# Antibody mutations against a DUF1579 domain-containing protein

A tyrosine at the head of a loop, followed by a proline and four glycines, marked this site on a DUF1579 domain-containing protein from the Terrabacteria group. The binder was an antibody Fv, numbered sequentially along each chain. All structures and binding effects described here were computed, and none was measured.

Target sequence: MTDLQSLDRLVGTWQISGGAEGTVTYEWMEGGYFLIQRVQLMQHGQEVKGIEIIGHLKPFGEEPSHDIKSRYYDTMGNTFDYVYEMEGDTLIIWAGEKGSNTYFKGAFSSDGNTNTGAWTYPGGGGYESSMRRIAAVGGMTNG

Starting antibody: VH: EVQLQESGPSLVKPSQTLSLTCSVTGVTDKLDLLNWIRKFPGNKFEYMGYIIFFGPPGYNPSLKSRISFTRDTSKNQFYLKLNSVTTEDTATYYCAINLDNIWGAGTTVTVSS VL: DVVMTQSPVSLPVSLGDQASISCRSSQSLLNSFGDNLLHWFLQKPGQSPKLLIYKASNRYSGVPDRFSGSGSGTDFTFKISRVEAEDLGVYFCFQPRQFPYTFGGGTKLEIK

Structure prediction before any mutation:
Amino acid sequence: MTDLQSLDRLVGTWQISGGAEGTVTYEWMEGGYFLIQRVQLMQHGQEVKGIEIIGHLKPFGEEPSHDIKSRYYDTMGNTFDYVYEMEGDTLIIWAGEKGSNTYFKGAFSSDGNTNTGAWTYPGGGGYESSMRRIAAVGGMTNG
Amino acid sequence: EVQLQESGPSLVKPSQTLSLTCSVTGVTDKLDLLNWIRKFPGNKFEYMGYIIFFGPPGYNPSLKSRISFTRDTSKNQFYLKLNSVTTEDTATYYCAINLDNIWGAGTTVTVSS
Amino acid sequence: DVVMTQSPVSLPVSLGDQASISCRSSQSLLNSFGDNLLHWFLQKPGQSPKLLIYKASNRYSGVPDRFSGSGSGTDFTFKISRVEAEDLGVYFCFQPRQFPYTFGGGTKLEIK
Repeated sequence: MTDLQSLDRLVGTWQISGGAEGTVTYEWMEGGYFLIQRVQLMQHGQEVKGIEIIGHLKPFGEEPSHDIKSRYYDTMGNTFDYVYEMEGDTLIIWAGEKGSNTYFKGAFSSDGNTNTGAWTYPGGGGYESSMRRIAAVGGMTNG
Repeated sequence: EVQLQESGPSLVKPSQTLSLTCSVTGVTDKLDLLNWIRKFPGNKFEYMGYIIFFGPPGYNPSLKSRISFTRDTSKNQFYLKLNSVTTEDTATYYCAINLDNIWGAGTTVTVSS
Repeated sequence: DVVMTQSPVSLPVSLGDQASISCRSSQSLLNSFGDNLLHWFLQKPGQSPKLLIYKASNRYSGVPDRFSGSGSGTDFTFKISRVEAEDLGVYFCFQPRQFPYTFGGGTKLEIK
């Protein structure tokens, strides 16, 4: 199955804790080509609220992008781009482009109901972030 | 090589808004995070906050609604605005990128009537 | 906020002496990746801070091997094996583990 389907593990509603606190939900857009993230957090003195669309970018009539790309749209009118990948049980989110010095890495628990990780900034900054599933949306998983 | 230079007023009156600029020159293709840090008289540093290109800014809660950061990408300039200053805001202000070894020279701001 | 406590506040030395500076944090600086997020900076008079040690024990590029760092969790030590005149200034520990990031109060290394 495709690398995009490895993100099915994210589907549901999550309580976020650590350096950011609040809720995040993930659900598939109709068609199964894009994962929709909805965010409501407090992070370092700022409300963070918006949506993110995650998938392979495919200009009409062209091949889809190799990487899983996303754009986050916040309620302040800002846009931010990321690249997603899954390595085993580890979710990796690169800021801007793959291999960026700013990234998230977090590991899923064996039951898939927590992900514990951190955002890393250049120079050793960043913050730890964990998420715990609080409601499962009726998502499908590949066997 | 990357260089940072802070600029702005050296004297600001109480209750006014302090506005500072960090100008970045040189190779900037790895500039992800810009920090504002100040040093009070007596060698006391305070981390004021950061602007990051791939997410929302972070502000030290001690500065709460008084502080904001903006940028102008076309000029490679980053701005600090601190409202309602008091004499306790007298400090040397630094910008630094990526919390590594690249800091500006600092600019000293005195808040006095 | 994570409180960073440095000691001593002032450290008078003779050139060639060993110097040792302590930094204690009110919370563990060990992250989930096994890194201790504690850095050491030197600020010489009239200059901006310079990074010497990152992640508790790693020397920054170009930093002489007479500088070293150690410690884990909440207790950290910075050492200079043989103090030279160029080492004089104020040393600061800094934690980027938990926002807001915080500095120690500084240790002034000065000639007796």

Each candidate was compared with the parent sequence, the best design up to that point.

## Heavy-chain Lys30→Gln and Asp32→Asn

With Lys30→Gln and Asp32→Asn, the modelled interaction got weaker. Heavy-chain Lys30 had made no lasting contact, while Asp32 had hydrogen-bonded to target Thr102 and rested on Pro122. The candidate could not be placed reliably, leaving the cause unclear, and was dropped.

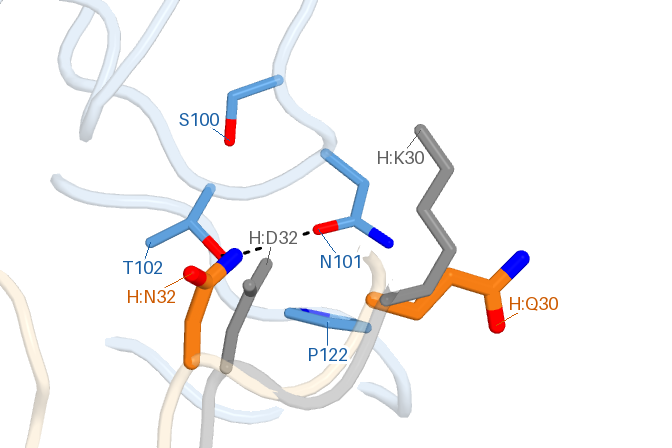
Heavy-chain Lys30→Gln and Asp32→Asn near target Thr102 and Pro122, with old side chains gray, new ones orange and target residues blue. Dashes in these pictures mark polar contacts in a single prediction; the discussion ignores those that don't recur across predictions.

## Heavy-chain Gly55→Glu and light-chain Pro96→Leu

Gly55→Glu with Pro96→Leu was predicted to boost binding, and both were kept. Heavy-chain Gly55 had only grazed the target, whereas glutamate hydrogen-bonded to target Gln43 and Tyr121 and lay against the tyrosine. Light-chain Leu96 covered target Gly124 and Gly125, as proline had. The new bonds were the likelier benefit, though neither mutation was tested alone.

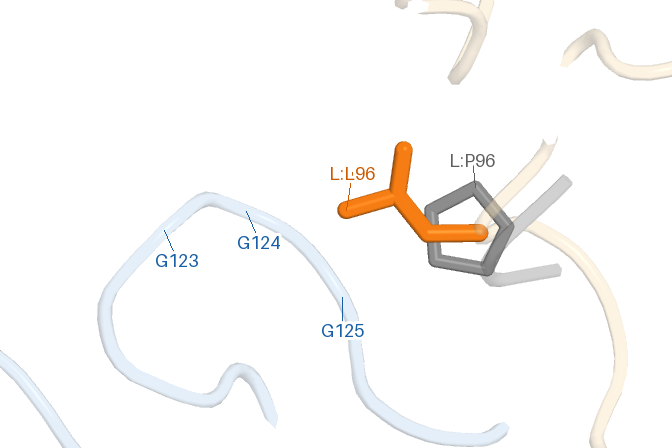
Light-chain Pro96→Leu beside target Gly123, Gly124 and Gly125.

## Heavy-chain Phe53→Trp and Phe54→Trp

The candidate carrying Phe53→Trp and Phe54→Trp was inferior by the score and was discarded. Both phenylalanines had leaned on target Phe80. Heavy-chain Trp53 scarcely reached it, and Trp54 left it, despite a backbone hydrogen bond to target Tyr82. The larger rings perhaps fitted this hydrophobic patch poorly.

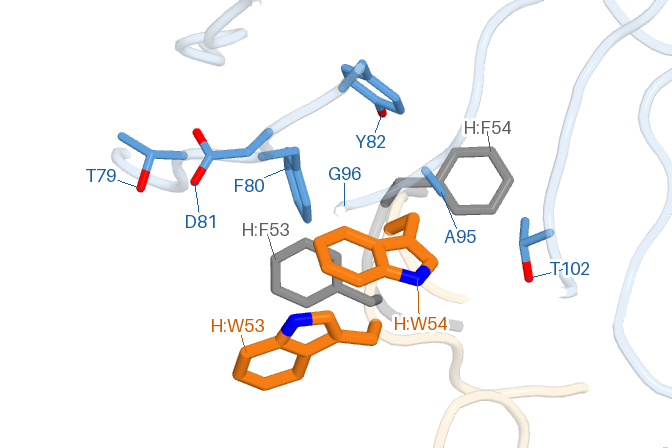
Heavy-chain Phe53→Trp and Phe54→Trp around target Phe80, Tyr82 and Ala95.

## Heavy-chain Pro56→Leu and light-chain Leu37→Asp

Pro56→Leu and Leu37→Asp left predicted binding about level, so the parent sequence stayed. Heavy-chain residue 56 traded target Gln46 and Val48 for Met76 and Phe80, while heavy-chain Phe53 and Phe54 lost Phe80. Light-chain residue 37 gave up a faint touch on target Gly124. Gains and losses may have cancelled.

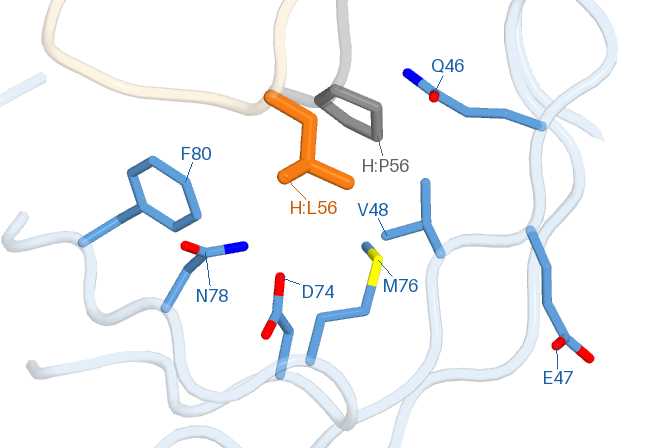
Heavy-chain Pro56→Leu among target Gln46, Val48, Met76 and Phe80.

## Light-chain Phe33→Asn

Phe33→Asn alone made the modelled interaction stronger and entered the parent sequence. Phenylalanine had sat on target Ala118, but asparagine only brushed Lys105, Ala118 and Thr120. Light-chain Arg97 also lost its salt bridge to target Glu128. The contacts did not explain the gain, although a small amide might suit these partly polar surroundings.

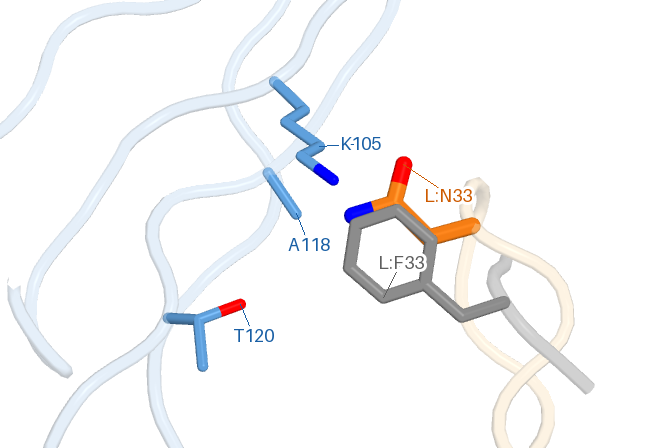
Light-chain Phe33→Asn near target Lys105, Ala118 and Thr120.

## Heavy-chain Pro56→Glu and light-chain Leu96→Thr

Together, Pro56→Glu and Leu96→Thr were predicted to diminish binding and were set aside. Light-chain Thr96 gained a hydrogen bond to the backbone of target Gly124. However, heavy-chain Glu56 left target Gln46 and Val48 and approached the like-charged Asp74. Neighbouring heavy-chain Glu55 also lost its packing against target Gln43 and Tyr121.

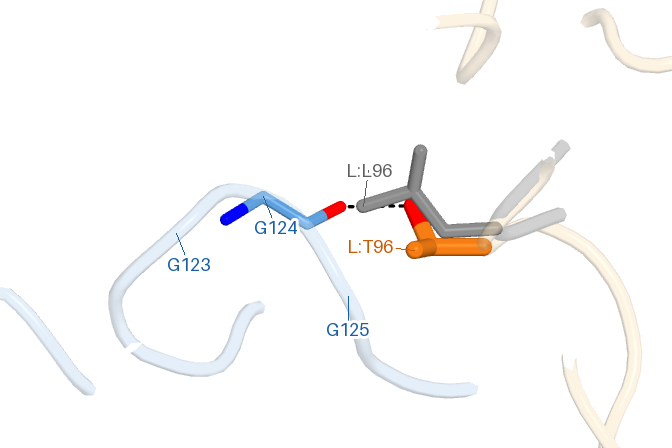
Light-chain Leu96→Thr beside target Gly123, Gly124 and Gly125.

## Heavy-chain Ile52→Val and Pro56→Glu

Ile52→Val with Pro56→Glu gave a weaker modelled interaction, and neither was retained. The shorter valine no longer reached target Tyr121. Glu56 touched target Gln46 but not Val48, and heavy-chain Glu55 again lost its packing. That recurring loss suggested that the rigid proline had helped position its neighbour.

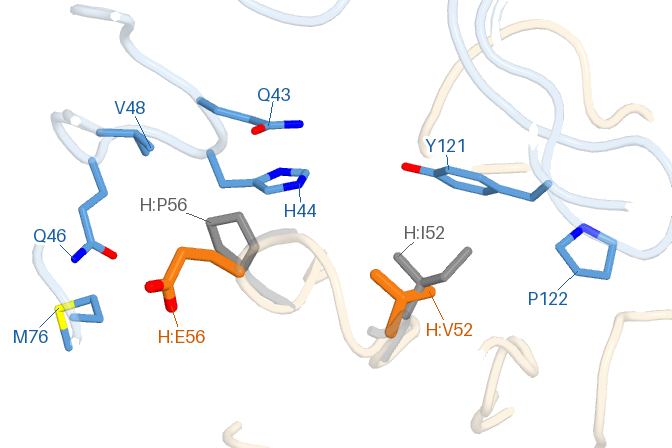
Heavy-chain Ile52→Val and Pro56→Glu near target Gln46, Val48 and Tyr121.

## Heavy-chain Phe53→Asn and Asn98→Met

By the score, Phe53→Asn with Asn98→Met roughly matched the parent sequence, which remained in place. The mutated residues lost their contacts with target Phe80 and Pro122, respectively. The antibody shifted, and heavy-chain Glu55 found a hydrogen bond to target Tyr82 while Phe54 settled on Ala95 and Gly96, possibly compensating.

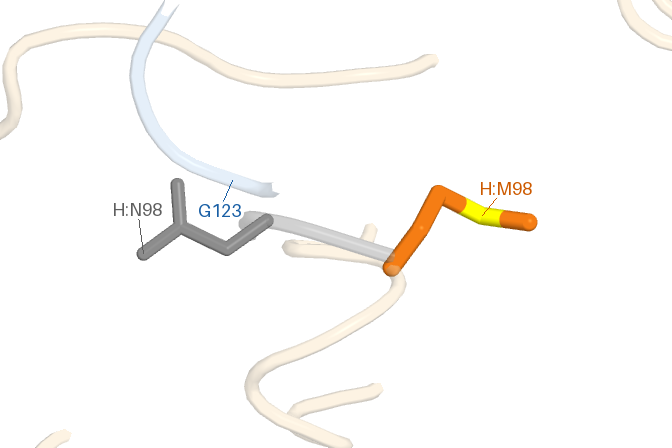
Heavy-chain Asn98→Met near target Gly123, with the old binder laid onto the new pose.

## Heavy-chain Ile52→Gln and Phe53→Val

Ile52→Gln and Phe53→Val were predicted to diminish binding and were not adopted. Glutamine still lay against target Tyr121, but offered the ring a more polar partner. Valine hardly reached target Phe80, which heavy-chain Phe54 also lost. Reduced hydrophobic contact at either spot could have mattered.

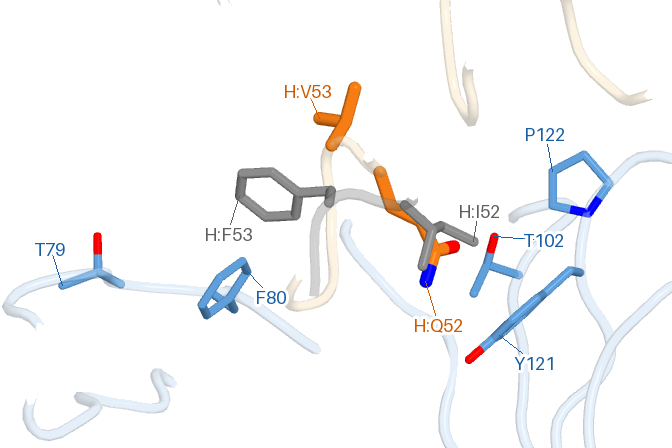
Heavy-chain Ile52→Gln and Phe53→Val near target Phe80 and Tyr121.

## Light-chain Asn33→Asp

Asn33→Asp proved inferior by the score, so asparagine stayed. Aspartate skimmed target Tyr103 in place of Lys105, Ala118 and Thr120, forming no salt bridge with the lysine. Because the two side chains are similar in size, the unpaired charge was a plausible cause, though several heavy-chain contacts also changed.

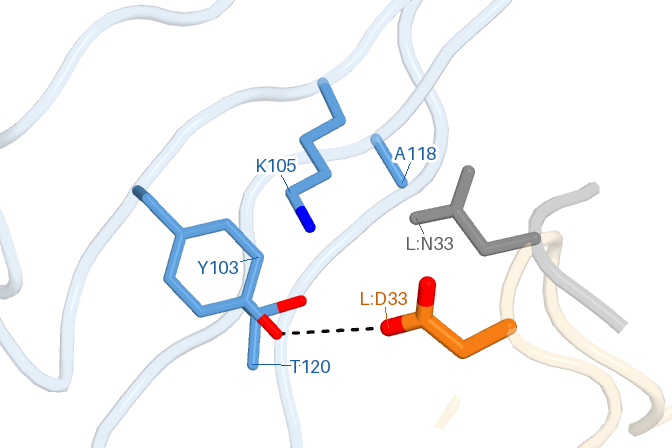
Light-chain Asn33→Asp near target Tyr103, Lys105, Ala118 and Thr120.

## Light-chain Leu37→Val and Arg97→His

After Leu37→Val and Arg97→His, the modelled interaction got stronger, and both were carried forward. Valine, like leucine, only grazed the target's glycine loop. Histidine lay against target Glu128 as arginine had. These similar contacts explained little, but elsewhere light-chain Ser32 gained target Thr116, and heavy-chain Phe54 gained Ala95 and a backbone hydrogen bond to Tyr82.

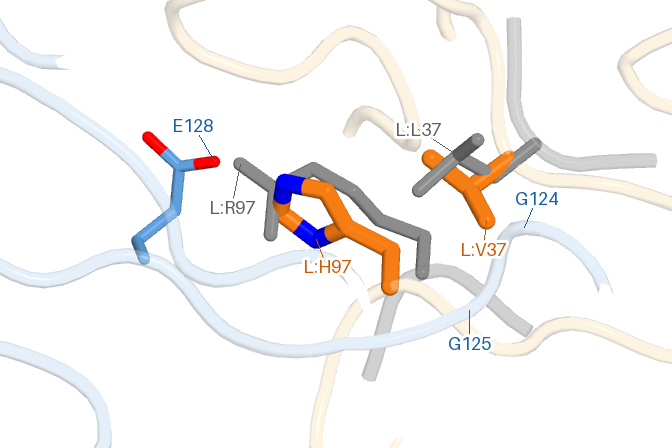
Light-chain Leu37→Val and Arg97→His beside target Gly124, Gly125 and Glu128.

## Heavy-chain Leu34→Trp and light-chain Leu96→Pro

Leu34→Trp with Leu96→Pro was far superior by the score and became the parent sequence. Neither residue at heavy-chain position 34 held a target contact. The restored light-chain proline kept leucine's packing on target Gly125 and its backbone hydrogen bond with Gly126.

Elsewhere, heavy-chain Leu31 reached target Phe80, and Phe54 exchanged Tyr82 and Ala95 for Tyr72 and Asn78. Tryptophan may have reshaped the heavy-chain loops, or proline may have stiffened its own, but the effects were not separated.

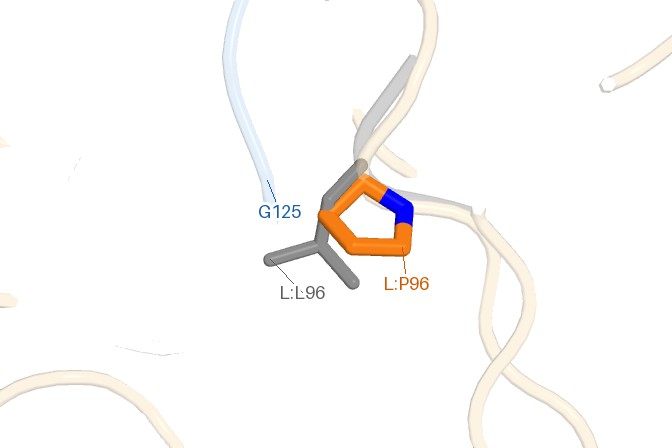
Light-chain Leu96→Pro beside target Gly125.

## Heavy-chain Tyr50→Pro and light-chain Ser32→Ala

The modelled interaction weakened with Tyr50→Pro and Ser32→Ala, and the parent sequence stood. Heavy-chain Tyr50 had hydrogen-bonded to and packed against both target His44 and Tyr121, and proline did neither. Light-chain Ala32 kept the backbone bond to target Glu128 but lost the one from serine's hydroxyl. Either loss could have contributed.

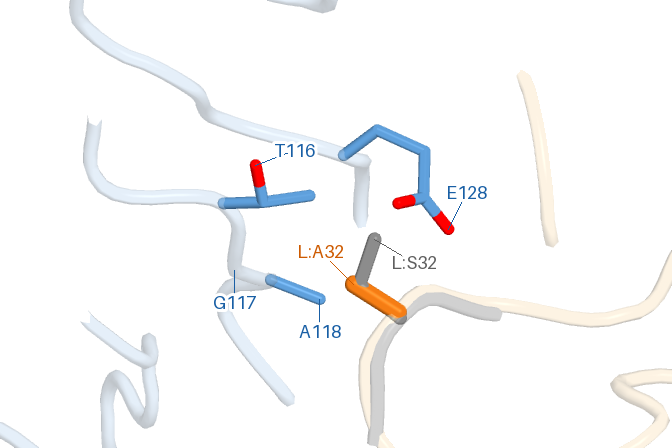
Light-chain Ser32→Ala near target Thr116, Gly117 and Glu128.

## Heavy-chain Leu33→Tyr and light-chain Pro96→Val

Leu33→Tyr with Pro96→Val was predicted to diminish binding sharply and was rejected. Heavy-chain Tyr33 kept target Tyr121 and added Pro122, but nearby Leu31 lost Phe80 and Ala95. Light-chain Val96 moved from target Gly125 to Gly124 and lost the backbone bond with Gly126. Crowding by tyrosine or disrupted backbone pairing may have been responsible.

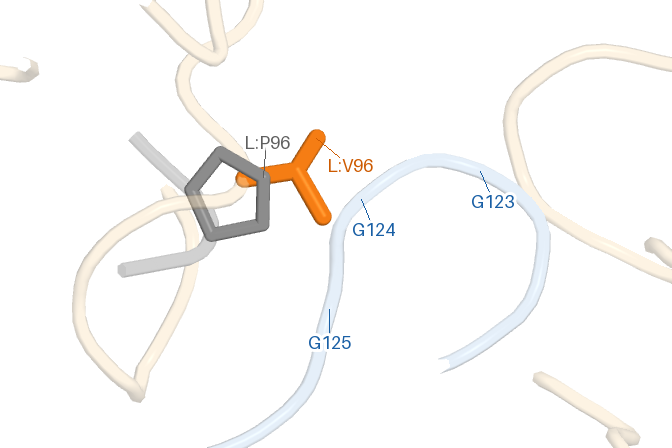
Light-chain Pro96→Val beside target Gly123, Gly124 and Gly125.

## The resulting antibody

The best design carried heavy-chain Leu34→Trp and Gly55→Glu with light-chain Phe33→Asn, Leu37→Val and Arg97→His. It was far superior to the start by the score, with a confidently predicted interface.

Final antibody: VH: EVQLQESGPSLVKPSQTLSLTCSVTGVTDKLDLWNWIRKFPGNKFEYMGYIIFFEPPGYNPSLKSRISFTRDTSKNQFYLKLNSVTTEDTATYYCAINLDNIWGAGTTVTVSS VL: DVVMTQSPVSLPVSLGDQASISCRSSQSLLNSNGDNVLHWFLQKPGQSPKLLIYKASNRYSGVPDRFSGSGSGTDFTFKISRVEAEDLGVYFCFQPHQFPYTFGGGTKLEIK

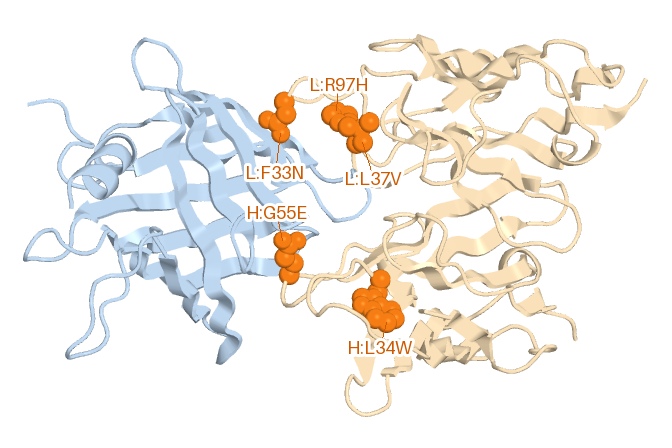
The final complex, with the target pale blue, the antibody pale orange and side chains differing from the start as orange spheres.

## What the predictions favored

The predictions favored enclosing target Tyr121 with aliphatic heavy-chain Leu33 and Ile52 and hydrogen-bonding Tyr50 and Glu55, which also bonded to target His44 and Gln43, respectively. Target Phe80 suited hydrophobic heavy-chain Leu31 and Phe54, with Pro56 covering target Val48. Bulky heavy-chain Trp34 accompanied the largest gain without contacting the target.

The target's glycine loop offered backbone hydrogen bonds to light-chain His39, Pro96 and Tyr101, while target Glu128 paired with the hydroxyl of light-chain Ser32 and needed no salt bridge. At light-chain position 33, neutral asparagine outperformed phenylalanine and aspartate.

On evidence from paired mutations, the predictions argued against tryptophans at heavy-chain 53 and 54, glutamate at 56, replacing heavy-chain Leu33, Tyr50 or Ile52, and threonine or valine at light-chain 96.